Designing a minibinder against a Dysgonomonas helix-turn-helix protein

How does a small protein grip a surface that is mostly polar, where every hydrogen bond must compete with water? That was the problem posed by a helix-turn-helix protein from Dysgonomonas, whose site mixed lysines, aspartates, serines and amide side chains with only a few hydrophobic residues.

The target sequence was: MFRIKEIIKEKNLKVSDIADNMGIAQPSLSNLINGKTKPSLDMLERIAEALNVPIKELFANDGITGFIKIKEDIREINSIQDIEKLLEEIKGK

The starting binder, 84 residues long, was: SLEDQLREAFDELAVADPEELRERPEIRRRALEAVRAAAARAERDPAAVRGPRIRGFIEGLFVLFEDLGIEFESEAHLRRILNQ

Predicted complex (target, then binder):
Amino acid sequence: MFRIKEIIKEKNLKVSDIADNMGIAQPSLSNLINGKTKPSLDMLERIAEALNVPIKELFANDGITGFIKIKEDIREINSIQDIEKLLEEIKGK
Amino acid sequence: SLEDQLREAFDELAVADPEELRERPEIRRRALEAVRAAAARAERDPAAVRGPRIRGFIEGLFVLFEDLGIEFESEAHLRRILNQ
Repeated sequence: MFRIKEIIKEKNLKVSDIADNMGIAQPSLSNLINGKTKPSLDMLERIAEALNVPIKELFANDGITGFIKIKEDIREINSIQDIEKLLEEIKGK
Repeated sequence: SLEDQLREAFDELAVADPEELRERPEIRRRALEAVRAAAARAERDPAAVRGPRIRGFIEGLFVLFEDLGIEFESEAHLRRILNQ
């Protein structure tokens, strides 16, 4: 689940206004906000712009999961903190 | 207006959590009142609920009802009118 609903509440925005600004139908935005449809990367970029936040703020720490291959090592990523730690390791710290 | 009532109900319900719905039952009540008003209007004047904005708010509320487990007895009937 993306943090879209959370950000809307934090910024005291109205979903109807966001849908109008994006030029999409109200039920389409409702589906995205409630996780019924998975947004494309393009749609995530449009949502981030409409909410006036960096795209990374749409992701919860627990919502970031995956594997990164560095040389021959595979590293599991489960949060933004894991990414930050990995970047420090790459920089030689 | 019906459009204003639907918009306000949609905006209020769209950001509600299940816990907030339990603590603030008026959110659910206003959403149901709005779609009941839309259904009543559709019986008298189907064209009044087929405009893009009113239809969009009604369909948006239907999405939210499904996610939040809110039952609306006339949902199928109103959907049929919207799609004619």

All structures and binding outcomes here were computed rather than measured. Each step changed the template, meaning the best design so far. At the outset, the binder met the target mainly through its helices 1 and 5.

The first step was V15A, in helix 1, and the model said it greatly weakened the interface. Binder Val15 had rested against target Ile8 and Lys9, with a backbone hydrogen bond to that lysine. With alanine, the binder could not be placed reliably, suggesting that the lost methyl groups had helped seat it. Valine stayed.

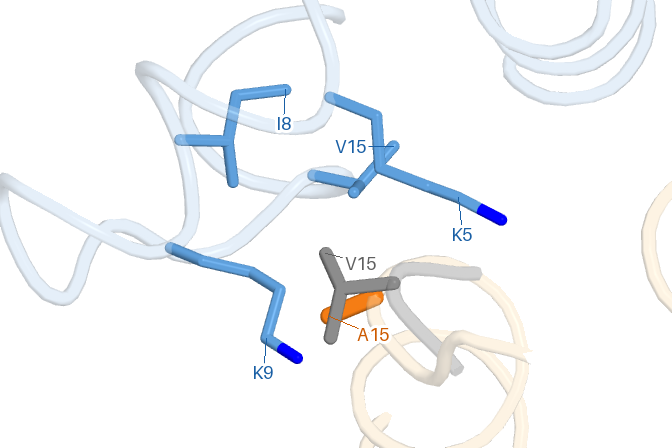
V15A is shown with the old side chain in gray, the new one in orange, and target Lys5, Ile8, Lys9 and Val15 in blue. The close-ups each come from a single predicted structure, whose polar contacts are dashed; the discussion ignores those that don't recur across predictions.

A16V, in the adjoining loop, seemed not to matter for predicted binding. Alanine and valine both only grazed target Lys5, so the extra bulk apparently found little to do. The template was unchanged.

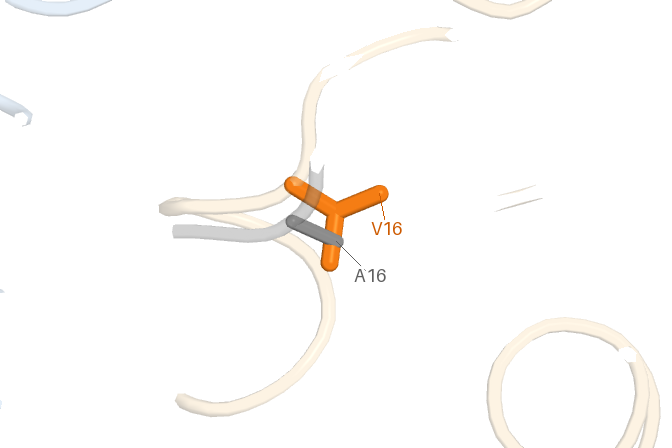
A16V is shown, with no target residue near enough to draw.

The binder was next changed by F10H/D17A, and what followed was a large predicted impairment. Binder Phe10, in helix 1, had lain against target Val15, Ser16 and Gln26, while the binder's loop residue Asp17 had brushed target Lys9. No dependable complex emerged. Losing either the hydrophobic ring or the negative charge could have been responsible, and both mutations were dropped.

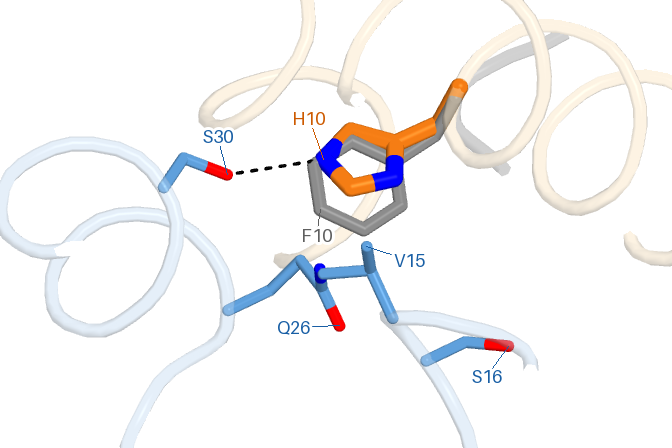
F10H is shown with target Val15, Ser16, Gln26 and Ser30.

What R7K, in helix 1, did to modelled binding was strengthen it. Binder Arg7 had touched target Ser16 but held its positive charge near target Lys14. Lysine kept the Ser16 contact, added a hydrogen bond to it, and formed a salt bridge with target Asp17. The same charge, differently placed, had apparently traded repulsion for attraction. R7K entered the template.

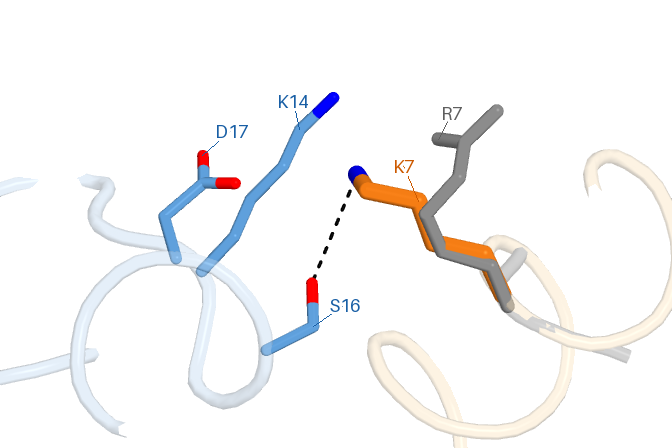
R7K is shown with target Lys14, Ser16 and Asp17.

Per the model, F57Y, in helix 5, probably impaired recognition of the target. Both rings leaned on target Ser16 and Gln26, so the contacts did not explain why the added hydroxyl was unwelcome. Phenylalanine remained.

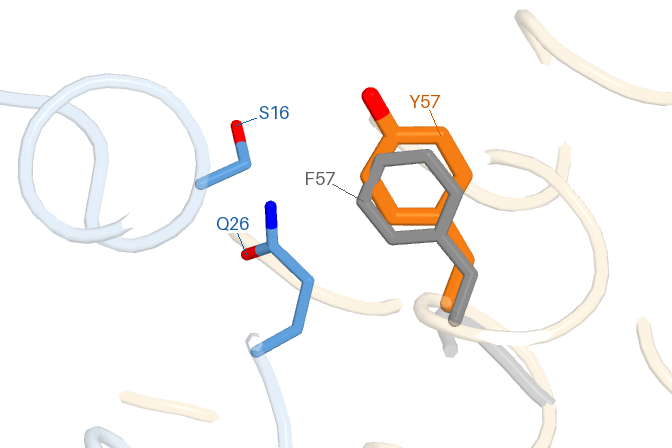
F57Y is shown with target Ser16 and Gln26.

Then came Q5E/A14S, both in helix 1, which the model said strengthened the interface. Binder position 5 had no lasting target contact with either residue. Binder Ser14 still touched target Val15 and gained a backbone hydrogen bond to target Asn34, while binder Arg53 gained one to target Gln26. A slightly different seating may have helped, though neither mutation was tested alone. Both were carried forward.

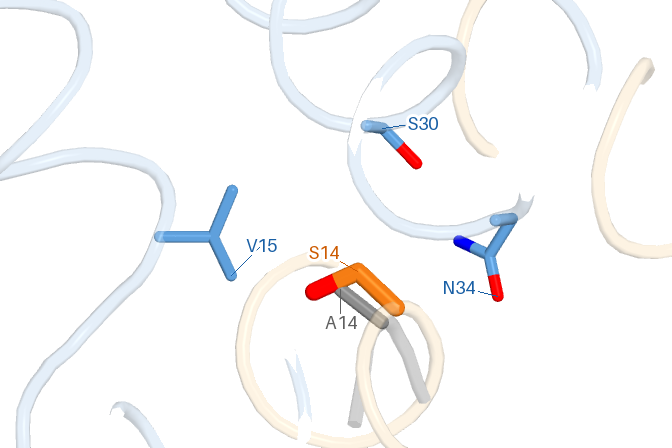
A14S is shown with target Val15, Ser30 and Asn34.

K7R/S14A, restoring two starting residues, seemed to hurt predicted binding. Binder position 7 lost its hydrogen bond to target Ser16 and its salt bridge to target Asp17, and the backbone bonds to target Asn34 and Gln26 disappeared. This supported the idea that those polar links had mattered. The template kept Lys7 and Ser14.

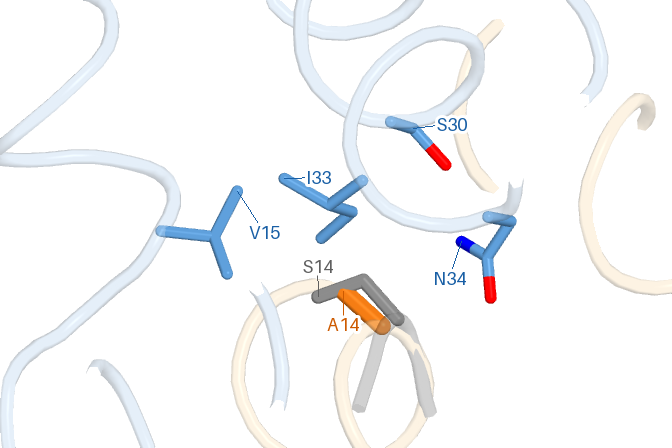
S14A is shown with target Val15, Ser30, Ile33 and Asn34.

The next change was H77R, in helix 6, and the predicted result was impairment. Neither side chain engaged the target steadily. Binder Arg53 lost its backbone hydrogen bond to target Gln26, but how the mutation caused that was unclear. Histidine was retained.

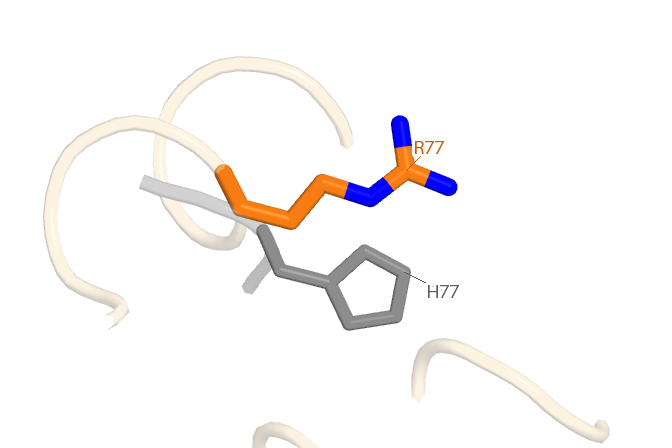
H77R is shown, with no target residue within drawing range.

What D67E, in helix 5, did to computed binding was weaken it sharply. Binder Asp67 had formed a salt bridge with target Lys36, whereas glutamate, one methylene longer, lay against target Asn34 instead. Binder Lys7 also lost its salt bridge, and binder Ser14 its backbone hydrogen bond. Reach therefore seemed to matter even with the charge conserved, and aspartate stayed.

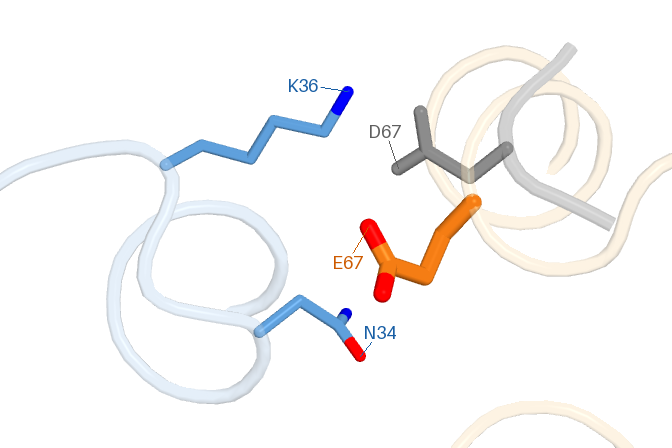
D67E is shown with target Asn34 and Lys36.

According to the model, F10H/R53L probably impaired recognition. Binder Phe10 had spanned target Val15, Ser16, Gln26 and Ser30, but histidine held only Gln26, with a hydrogen bond. In helix 5, leucine gave up binder Arg53's salt bridge to target Asp20 and its backbone bond to target Gln26. Polar contacts appeared elsewhere, but apparently could not offset these losses and that of binder Lys7's salt bridge. The pair was set aside.

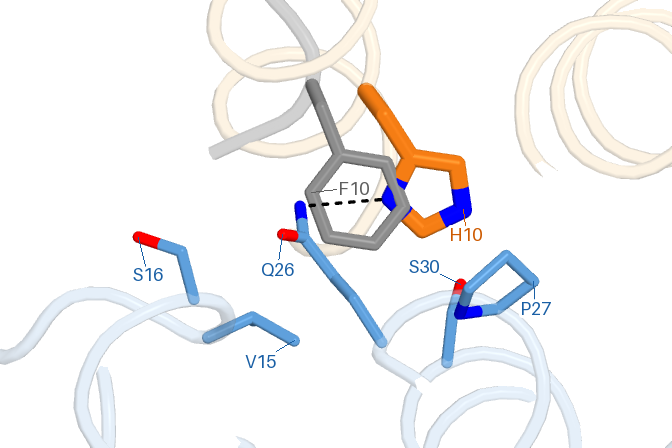
F10H is shown with target Val15, Ser16, Gln26, Pro27 and Ser30.

For L64R, in helix 5, the model reported a stronger interface. Leucine had scarcely reached target Ser30 and Asn34, while arginine lay against that asparagine and hydrogen-bonded to it. Binder Ser14 gained a hydrogen bond to target Ser30, and binder Asp17 gained salt bridges to target Lys5 and Lys9. A long hydrogen-bond donor seemed to suit this polar patch, despite its nearness to the positive target Lys5 and the loss of binder Arg53's backbone bond. L64R joined the template.

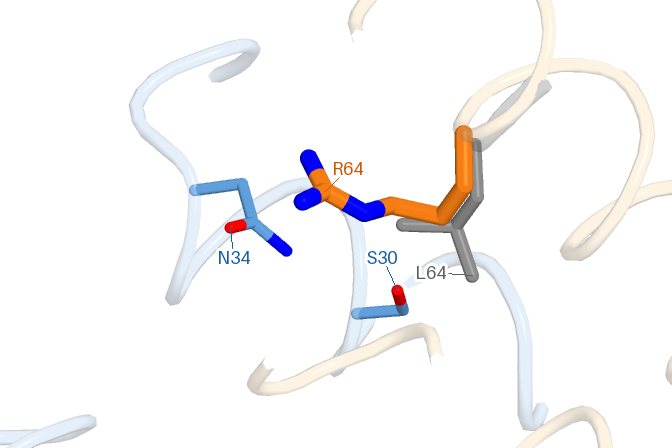
L64R is shown with target Ser30 and Asn34.

D11N/D67N appeared to hurt predicted binding badly. In helix 1, binder Asn11 kept the aspartate's hydrogen bonds to the backbone of target Val15 and Ser16 and to that serine's side chain. Binder Asn67 still touched target Lys36, but without a salt bridge, and binder Lys7 lost its polar links. Removing negative charge beside target Lys14 and Lys36 was a plausible cause, with each mutation's share unknown. Both aspartates stayed.

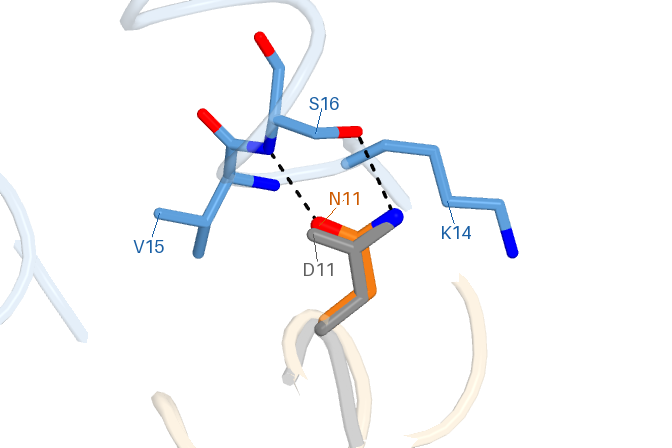
D11N is shown with target Lys14, Val15 and Ser16.

The binder was then changed by K7A/R64L, and a steep fall in predicted binding followed. Binder Ala7 no longer reached target Ser16 or Asp17, and binder Leu64 could not hydrogen-bond to target Asn34. The links from binder Ser14 to target Ser30 and from binder Asp17 to target Lys5 also went. Stripping polar contacts from both helices seemed costly, and the template stood.

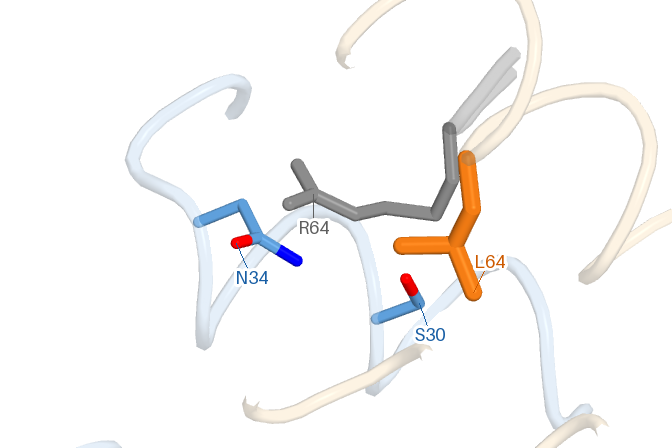
R64L is shown with target Ser30 and Asn34.

What V63E, in helix 5, did to modelled binding was leave it about as it was. Valine had skimmed target Asn31 and Lys36. Glutamate settled against the first and made a salt bridge and backbone hydrogen bond with the second, which binder Glu66 also paired with. However, binder Asp17 lost its salt bridges to target Lys5 and Lys9, perhaps cancelling the gain. The mutation was not kept.

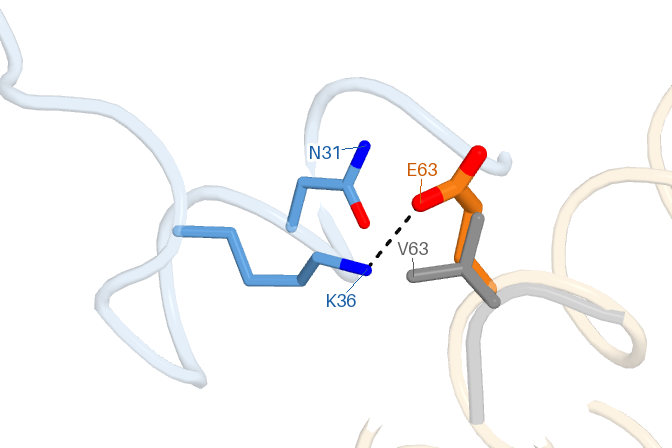
V63E is shown with target Asn31 and Lys36.

Per the model, S14I probably impaired recognition severely. Isoleucine touched target Val15, Ser30 and Ile33 and kept the backbone bond to target Asn34, but lost serine's hydrogen bond to target Ser30. The wider contact may have amounted to crowding in a spot suited to a small residue. Serine remained.

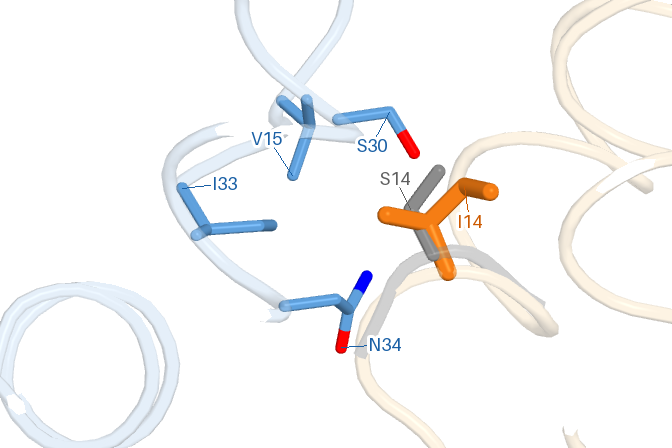
S14I is shown with target Val15, Ser30, Ile33 and Asn34.

The model said that D17I greatly weakened the interface. Binder Asp17 had paired with target Lys5 and Lys9, and with isoleucine no reliable arrangement of the complex was found. The loop's negative charge had probably served as an anchor, and the template kept it.

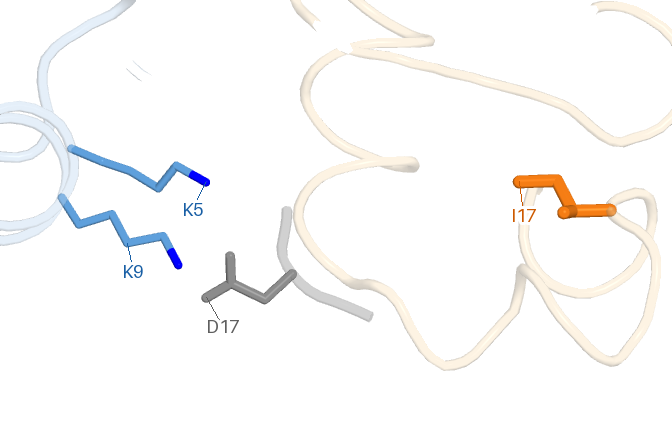
D17I is shown laid onto the earlier design's pose, with target Lys5 and Lys9.

K7Y/R64S seemed to hurt predicted binding a great deal. Binder Tyr7 touched target Ser16 without lysine's hydrogen bond or salt bridge, and binder Ser64 hardly reached target Asn34. Binder Ser14 also lost its hydrogen bonds. New packing against target Ile8 and Pro27 apparently did not compensate, and neither mutation was adopted.

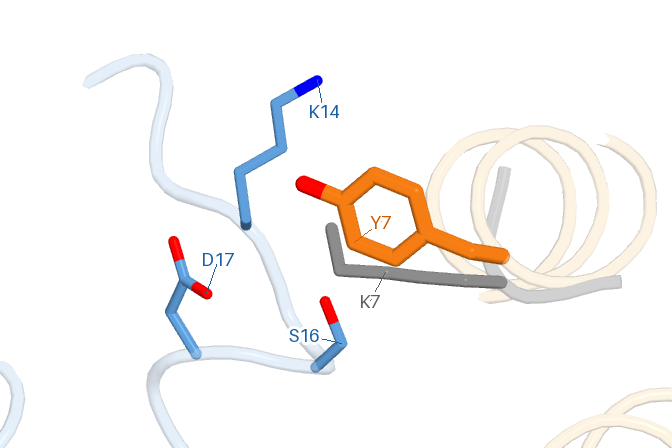
K7Y is shown with target Lys14, Ser16 and Asp17.

The best design overall thus carried Q5E/R7K/A14S/L64R, with a confidently predicted interface that ranked far above the starting one.

Its sequence was: SLEDELKEAFDELSVADPEELRERPEIRRRALEAVRAAAARAERDPAAVRGPRIRGFIEGLFVRFEDLGIEFESEAHLRRILNQ

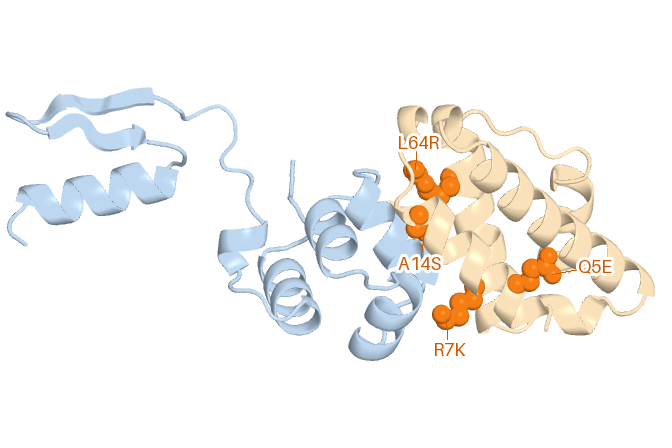
The final complex is shown with the target in pale blue, the binder in pale orange, and the side chains that differ from the start as orange spheres.

So what did this target want? On binder helix 1, the predictions favored lysine at 7 for target Ser16 and Asp17, phenylalanine at 10 across target Val15 and Gln26, aspartate at 11 against the target backbone, a small serine at 14 beside target Ser30, and valine at 15 against target Lys9. In the following loop they favored aspartate at 17, facing target Lys5 and Lys9. On helix 5, they favored arginine at 53 for target Asp20, phenylalanine at 57 against target Ser16 and Gln26, arginine at 64 for target Asn34, and the short aspartate at 67 for target Lys36. The preferences at binder positions 10, 11 and 53 rested only on paired mutations, and so were less certain.

The predictions argued against neutralizing the binder's acids near target lysines, shrinking its Val15, adding a hydroxyl to its Phe57, putting bulk at its position 14, or lengthening its Asp67. They favored a modest hydrophobic contact surrounded by polar side chains matched to their partners in both charge and reach.